# Side-chain swaps in a minibinder against a Fictibacillus DUF2203 protein

The site on this DUF2203 family protein from Fictibacillus posed a problem of mixed chemistry. Its largely helical surface set leucine, isoleucine and aromatic side chains among glutamates and glutamines. A binder had to cover the greasy patches while leaving their polar neighbours either water or a hydrogen-bond partner.

Target sequence: MKVFTLEEANQLLPVISRELETLENIQYLFEKDYEEFQGMQLYLTEDDAEYWEEHFRVMEMQAEHCIHNILSFGVLFEDLEAAVIRFPAIFNGKEGFFRWTPDEPTVMSYLENSKETEECVSLIN

Starting minibinder, 71 residues: SRRRRRRALRIARRRLRRLRARLAEVEEALEDDPFSTSDLAAALMLEWAIGFTEEMIEEAEEELEDDDDDD

Structure prediction before any mutation:
């Protein structure tokens, strides 16, 4: 498990932000396409159903790619949907996590490990 | 038509139940492997689909309620 300094975490924010922006774009396209799919549901042929299944599968793979890139830096999702990121860290001699969201220009928060820190961070609430 | 809206609502409610069941399965898998990129992507898209379907159902229920009041 990589342990980040504050400087290392802040250096990754631009790259992580670009991946999160790509996820937001995928979400936007998904919502538009899902609306069209839902509007056709009373009239779907078997060929239409196969088309939409494949279409959404491709979007899922694109989202998976972004998620993989973010995790490859050694970071964790506290909340993937809300884009809350944790960096494993040791700060002032204590184990914990830096915590960041794209609304913040730099890492501004630190969570010290508690008795519950042995649990993995839930990525889905 | 009113009949078509009611049928669409039944279909959307059934889909919502299936989406929620699949999300629960993926969330259980994520407890065993929180770093599974495929399960994370699946969960994310299921949450998007659930949110949209819930909004669609709410809007359809309001439309049927308004039609009843007007008639």
């Amino acid at each position: 498990m990589k342990v980040f300094t504050l400087e290392e975490a802040n250096q990754l924010l631009p790259v992580i932000s670009r991946e999160l922006e790509t996820l937001e774009n995928i979400q936007y396209l998904f919502e538009k396409d899902y609306e069209e799919f839902q509007g056709m549901q009373l009239y779907l042929t078997e060929d239409d159903a196969e088309y939409w299944e494949e279409h959404f599968r491709v979007m899922e793979m694109q989202a998976e790619h972004c998620i993989h890139n973010i995790l490859s830096f050694g970071v964790l999702f506290e909340d993937l949907e809300a884009a809350v990121i944790r960096f494993p860290a040791i700060f002032n001699g204590k184990e914990g996590f830096f915590r960041w969201t794209p609304d913040e220009p730099t890492v501004m928060s630190y969570l010290e490990n508690s008795k519950e820190t042995e649990e993995c961070v839930s990525l889905i609430n | 038509s009113r009949r078509r809206r009611r049928r669409a609502l039944r279909i959307a409610r059934r889909r919502l139940r299936r989406l929620r069941a699949r999300l629960a399965e993926v969330e259980e898998a994520l407890e065993d492997d929180p770093f599974s990129t495929s399960d994370l992507a699946a969960a994310l898209m299921l949450e998007w689909a659930i949110g949209f379907t819930e909004e669609m159902i709410e809007e359809a229920e309001e439309e049927l309620e308004d039609d009843d009041d007007d008639d």

All structures and binding effects here were computed, and confirming them would take experiments. Each variant was built on, and compared with, the working design, meaning the best sequence up to that point.

## p.Glu27Asp + p.Phe35Leu

These swaps were predicted to leave binding about the same and were not kept. Binder position 27, in helix 1, had no stable target contact with either acid. In the binder's loop, Phe35 had rested against target Leu76, whereas Leu35 met target Leu71, apparently trading one hydrophobic contact for another.

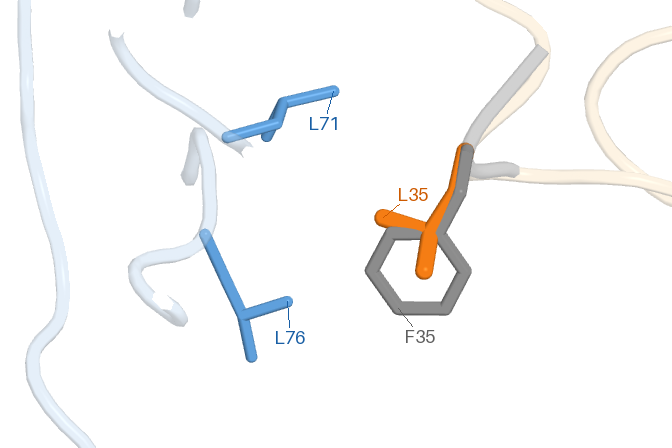
The p.Phe35Leu swap, with the old side chain in gray, the new one in orange, and target Leu71 and Leu76 in blue. In every panel, a dashed line is a polar contact in that particular model; some don't hold up in repeat predictions, and the text doesn't count them.

## p.Leu44Phe + p.Glu47Lys

This helix 2 pair was predicted to weaken binding greatly and was dropped. Phe44 retained the leucine's partners, target Leu80 and Glu81, and Lys47 replaced a like charge near Glu81 with a contact. However, binder Leu40 lost target Leu80. The ring may have crowded that patch, outweighing any charge relief, though neither swap was tested alone.

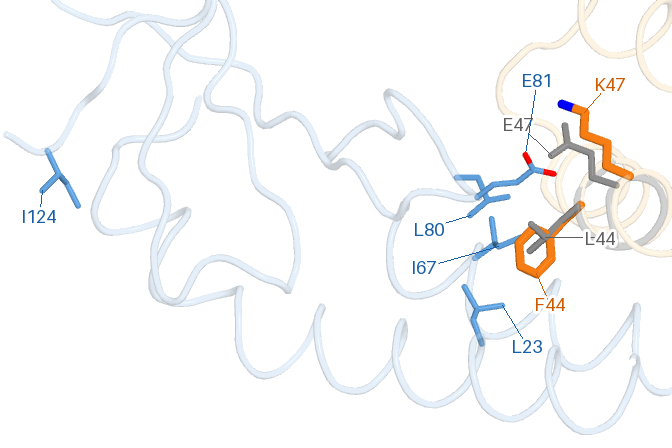
The p.Leu44Phe + p.Glu47Lys swaps beside target Leu23, Ile67, Leu80 and Glu81.

## p.Ala12Asn + p.Leu19Gln

Predicted binding hardly moved, so the working design stood. In helix 1, Asn12 and Gln19 turned marginal contacts into hydrogen bonds with target Gln41 and Tyr34, respectively. Meanwhile binder Ile11 lost target Gln41, and binder Met56 lost target Gln38. The new bonds may only have repaid the lost packing and displaced water.

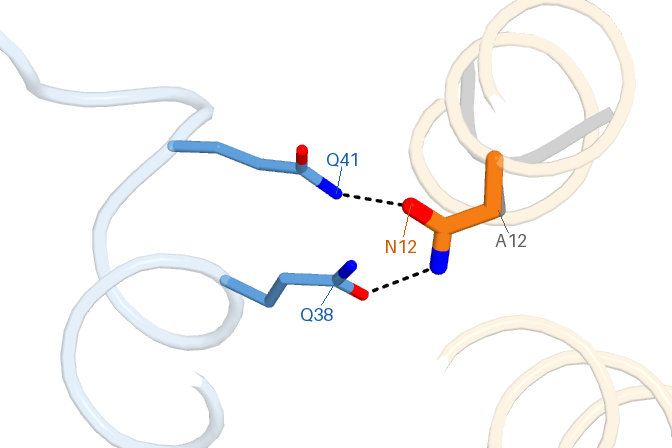
The p.Ala12Asn swap with target Gln38 and Gln41.

## p.Leu44Ile + p.Trp48Leu

No appreciable change in binding was predicted, and neither swap was retained. Ile44 kept target Leu80, left Glu81 and reached Leu23 and Gln27. Leu48 kept the tryptophan's contacts with target Gln27 and Phe30 but exchanged Ile26 for Glu31. These helix 2 neighbours seemed to share out the surface differently at little cost.

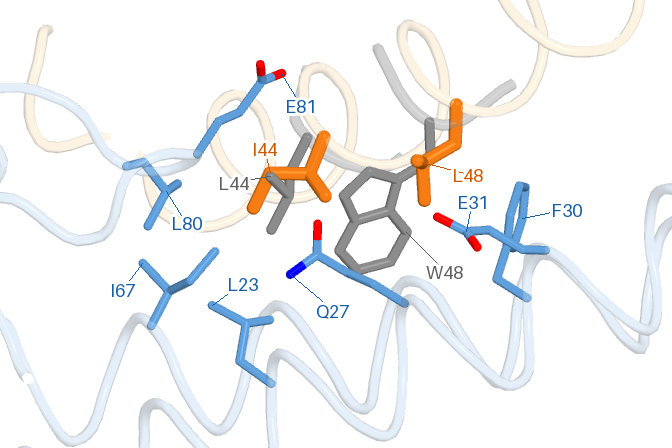
The p.Leu44Ile + p.Trp48Leu swaps among target Leu23, Gln27, Phe30, Glu31 and Leu80.

## p.Ile11Leu + p.Glu47Asn

The variant was predicted to bind much like the working design, which stayed in place. In helix 1, Leu11 added target Leu42 to the existing Gln41 contact. Asn47 lay against target Glu81 without the former like charge, which suggested that this repulsion had been a minor burden.

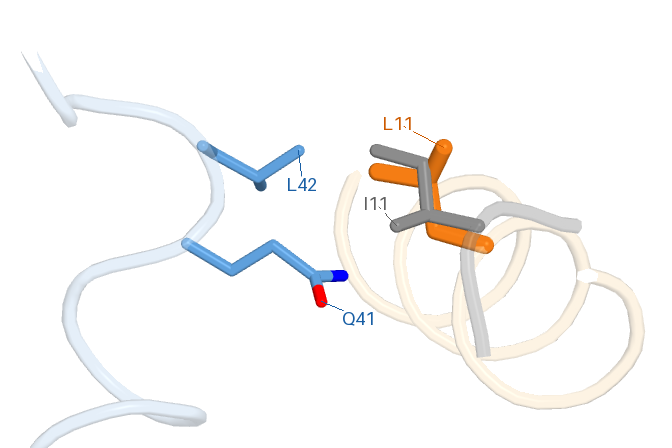
The p.Ile11Leu swap next to target Gln41 and Leu42.

## p.Leu40Tyr + p.Trp48Phe

A large weakening of binding was predicted, and the pair was discarded. In helix 2, Leu40 had lain against target Ile67 and Leu80, but Tyr40 met Leu71 instead. Phe48 kept target Gln27, lost Ile26 and Phe30, and picked up Glu81. Binder Thr37 and Ser38 also lost their hydrogen bonds to target Glu64. The helix had probably shifted, and either swap could have been responsible.

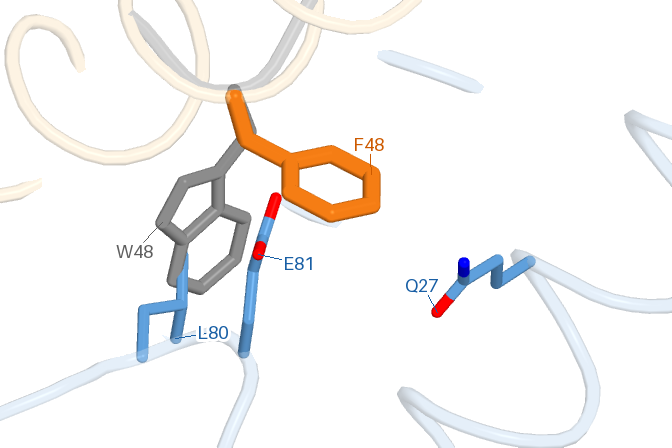
The p.Trp48Phe swap near target Gln27, Leu80 and Glu81, with the old binder overlaid on the new pose.

## p.Glu27Arg + p.Leu44Arg

Together, the arginines were predicted to weaken binding sharply and were rejected. Binder position 27 still had no lasting target contact. Arg44 only grazed target Leu80, where leucine had engaged both Leu80 and Glu81, and binder Arg15 lost target Phe37. A charged group was probably poor cover for the hydrophobic patch, even with an acid nearby.

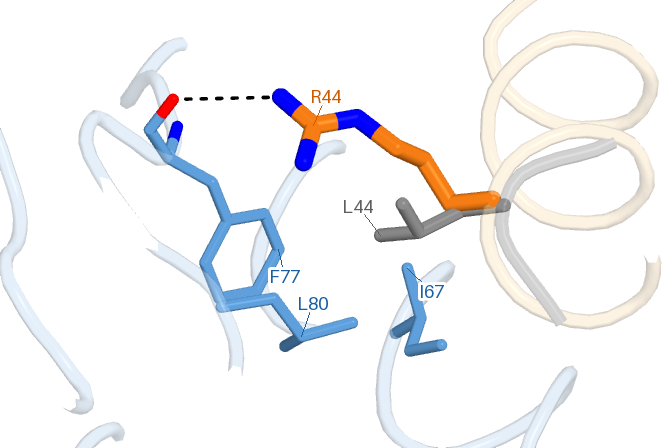
The p.Leu44Arg swap near target Ile67, Phe77 and Leu80, with the old binder superimposed on the new pose.

## p.Arg7Ile + p.Trp48Val

This combination was predicted to weaken binding and was set aside. Ile7, in helix 1, touched target Leu42 as arginine had. Val48 held target Phe30 and gained Glu31 but gave up Ile26 and Gln27, while binder Met45 and Ala49 lost target Met59 and Phe30, respectively. Valine, short and a poor helix former, may have failed to fill space that tryptophan or leucine could.

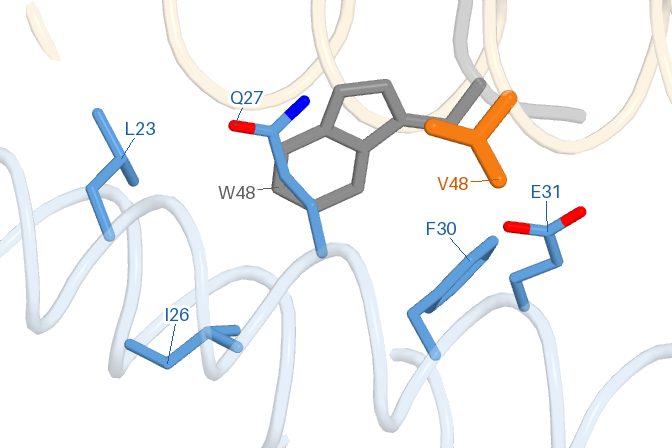
The p.Trp48Val swap with target Ile26, Gln27, Phe30 and Glu31.

## p.Ala8Leu + p.Phe52Tyr

Computed binding stayed about level, and the swaps were not adopted. In helix 1, Leu8 firmed up alanine's faint contact with target Leu42. In helix 2, Tyr52 met target Tyr34, Glu35 and Gln38 just as phenylalanine had, so its hydroxyl appeared to add little.

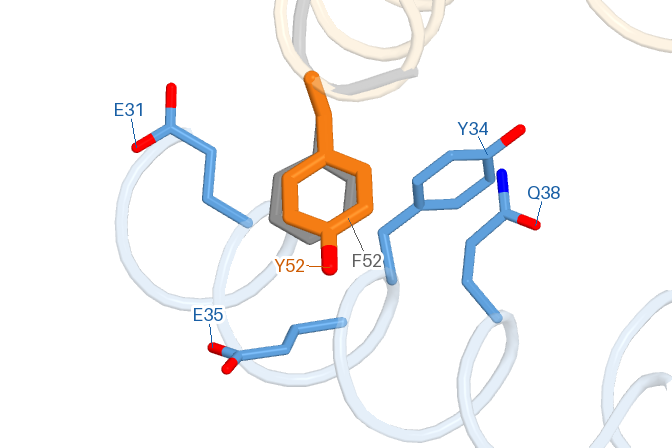
The p.Phe52Tyr swap beside target Glu31, Tyr34, Glu35 and Gln38.

## p.Arg7Val + p.Ile11Leu

The prediction was for essentially unchanged binding, leaving the working design as it was. Val7 nearly lost the arginine's contact with target Leu42, while Leu11 moved from target Gln41 onto Leu42, perhaps compensating. Binder Arg15 lost target Phe37 without evident penalty.

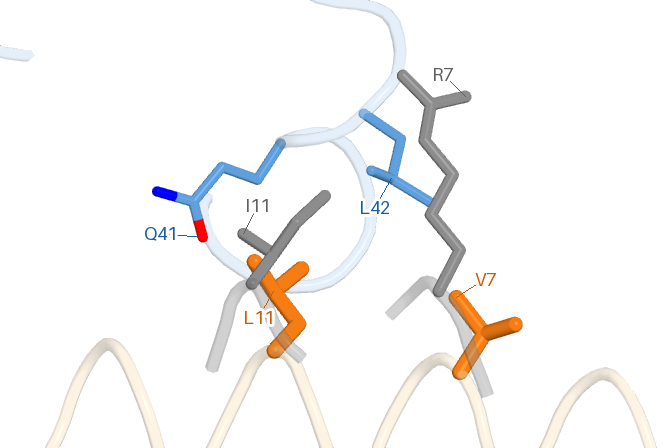
The p.Arg7Val + p.Ile11Leu swaps with target Gln41 and Leu42.

## p.Glu27Trp + p.Leu44Tyr

Binding was predicted to weaken greatly, and neither swap went forward. Trp27, like the glutamate, found no consistent partner. Tyr44 kept target Leu80 and exchanged Glu81 for Leu23, but binder Thr37 lost target Ile67 and binder Leu40 lost target Leu80. That last loss had also accompanied Phe44, supporting the inference that a ring here displaced its neighbour.

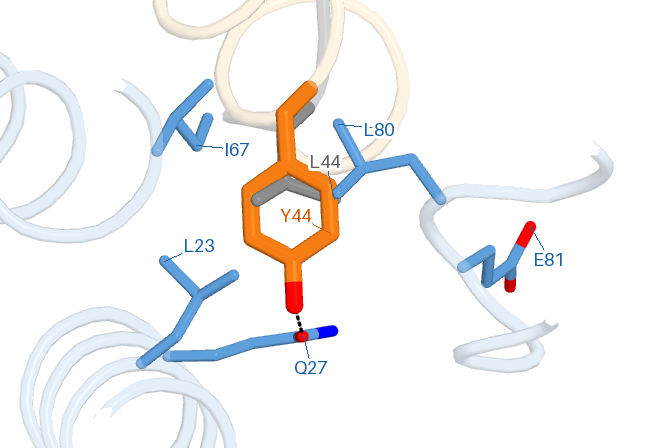
The p.Leu44Tyr swap among target Leu23, Gln27, Ile67, Leu80 and Glu81.

## p.Thr37Ser + p.Met56Phe

This helix 2 pair was predicted to strengthen binding and became the working design. Ser37 kept target His68 but shed threonine's contact with Ile67 and, in this model, its hydrogen bond to Glu64. Binder Phe56 lay against target Gln38, as methionine had. Target Tyr34 gained hydrogen bonds from binder Arg15 and Thr53, the latter leaving target Gln38, and binder Phe52 reached target Phe30. The binder may have settled better over these aromatics, but neither swap could be credited alone.

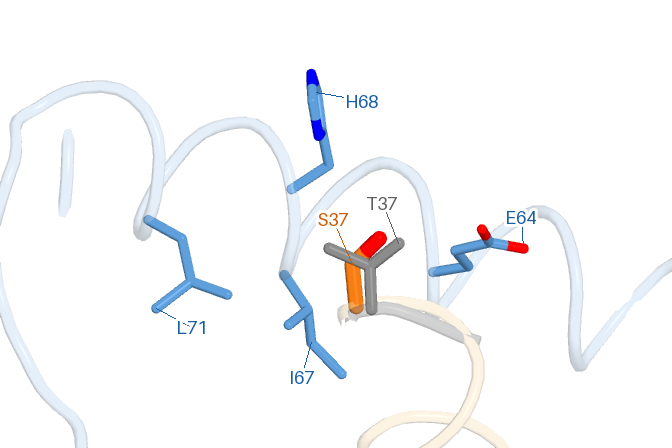
The p.Thr37Ser swap near target Glu64, Ile67, His68 and Leu71.

## p.Arg4Ile + p.Ala49Asp

Against the new working design, these swaps were predicted to weaken binding and were dropped. Ile4, in helix 1, kept target Leu42 but lost the hydrogen bond to Tyr43. Asp49, in helix 2, kept target Phe30 but lost Tyr34, and binder Arg15 lost its hydrogen bonds to target Tyr34, Gln38 and Gln41. Pressing a carboxylate against an aromatic surface was a plausible cost, although Ile4 may have contributed.

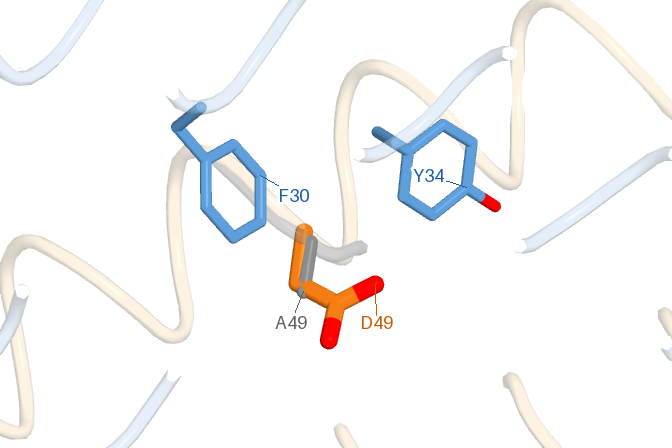
The p.Ala49Asp swap beside target Phe30 and Tyr34.

## p.Arg15Lys + p.Leu44Val

Weaker binding was predicted, so the working design was retained. In helix 1, Arg15 had hydrogen-bonded to target Tyr34, Gln38 and Gln41 while leaning on Phe37. Lys15 only brushed that area, probably because it lacked arginine's broad, flat array of donors. Val44 kept target Leu80 but lost Glu81, and binder Phe56 lost target Gln38. Either swap could have mattered.

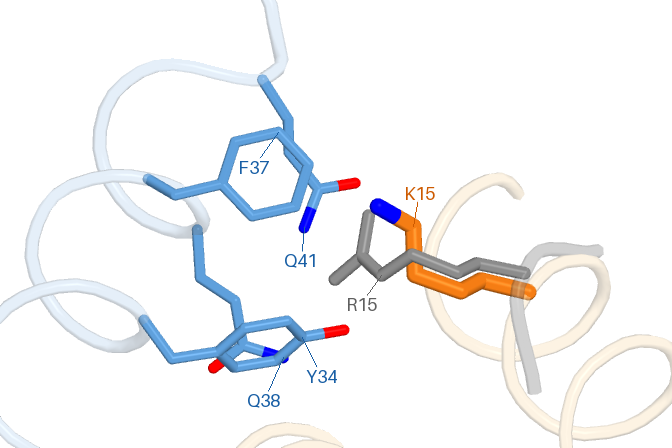
The p.Arg15Lys swap with target Tyr34, Phe37, Gln38 and Gln41.

## p.Arg4Glu + p.Phe35Thr

These swaps made little difference to predicted binding and were not kept. Despite the reversed charge, Glu4 preserved both the contact with target Leu42 and the hydrogen bond to Tyr43. Thr35 merely skimmed target Leu71 and Leu76, suggesting that the phenylalanine's contact with Leu76 had been dispensable.

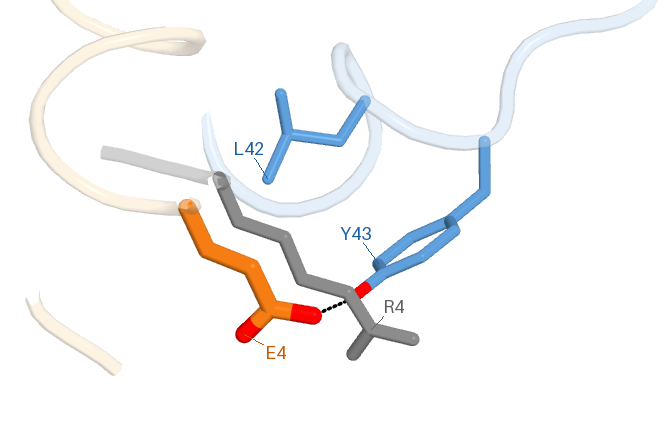
The p.Arg4Glu swap next to target Leu42 and Tyr43.

## p.Arg7Asn + p.Leu40Ile

Modelled binding was about equal to that of the working design, which again stood. Asn7 retained only a trace of the contact with target Leu42. Ile40 kept target Ile67 but lost Leu80, so losing that contact was probably not the whole explanation for the Phe44 and Tyr44 results.

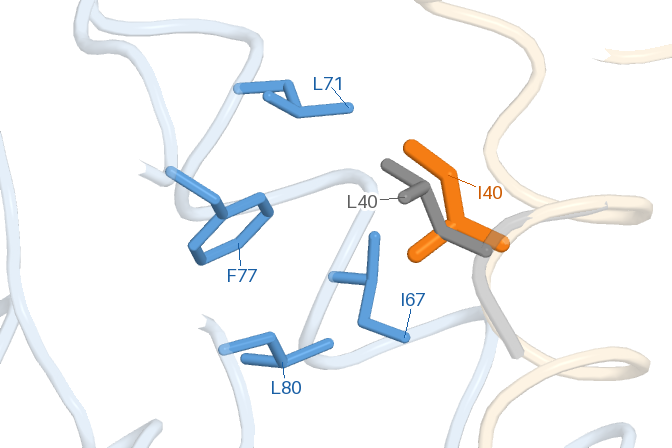
The p.Leu40Ile swap among target Ile67, Leu71, Phe77 and Leu80.

## p.Ala8Gln + p.Phe52Met

The variant was predicted to strengthen binding, and both swaps were carried forward. Gln8 touched target Leu42, as alanine had in the working design. Met52 kept target Glu31 and Tyr34 and gained Glu35, giving up Phe30 and a backbone hydrogen bond to Gln38. Binder Thr53 lost its hydrogen bond to target Tyr34. Flexible methionine may have fitted the surface better, but the contacts did not clearly explain the gain or assign it to either swap.

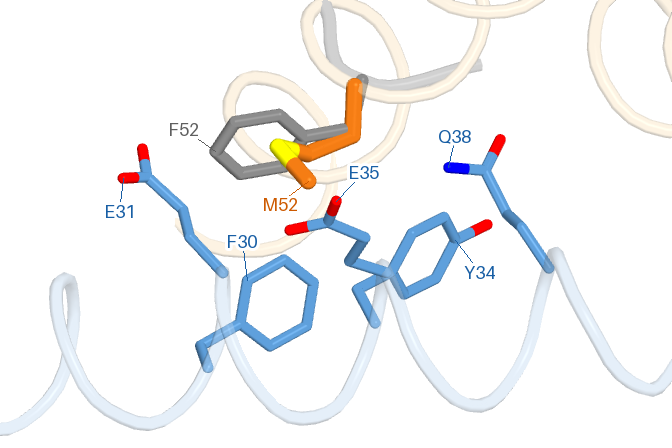
The p.Phe52Met swap with target Phe30, Glu31, Tyr34, Glu35 and Gln38.

## p.Ala8Gln + p.Thr37Ser + p.Phe52Met + p.Met56Phe

The best design overall combined these four swaps and was predicted to bind far more strongly than the start. Its interface was modelled with confidence, and in that model binder Ser37 did form a hydrogen bond to target Glu64.

Final sequence: SRRRRRRQLRIARRRLRRLRARLAEVEEALEDDPFSSSDLAAALMLEWAIGMTEEFIEEAEEELEDDDDDD

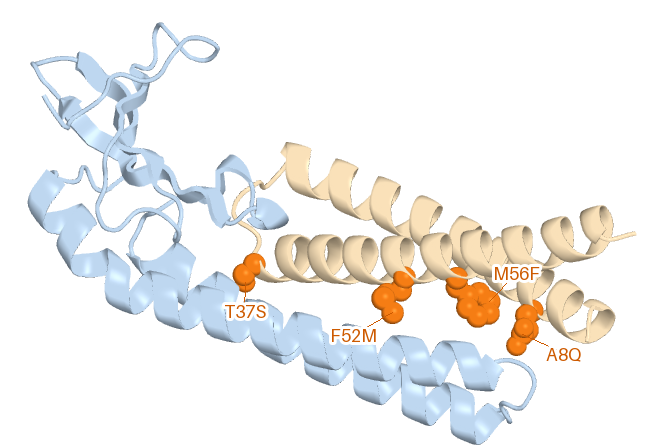
The whole final complex, with the target in pale blue, the binder in pale orange and the side chains changed from the start as orange spheres.

## What the target wanted from a binder

Binder helix 2 carried most of the modelled interface. The predictions favored leucine or isoleucine at binder positions 40 and 44, facing target Ile67 and Leu80. Around target Phe30 and Tyr34, they favored a small, uncharged Ala49 and a large Trp48, with Leu48 tolerated alongside Ile44. Binder Ala41 and Met45 also sat in the interface but were never varied. The predicted gains came in pairs, Ser37 with Phe56 and Gln8 with Met52.

On binder helix 1, the predictions favored Arg15, bridging target Tyr34, Gln38 and Gln41, and possibly a residue at position 4 able to hydrogen-bond to target Tyr43. Binder positions 7, 11 and 35 appeared more forgiving, and neither added hydrogen bonds at 12 and 19 nor removal of the charge at 47 brought a visible benefit.

The predictions argued most strongly against aromatic residues or arginine at binder position 44, and against Tyr40 combined with Phe48. They also disfavored the variants carrying Val48, Asp49, or Lys15 with Val44. Because every swap came with a partner, each preference at a single position remained an inference.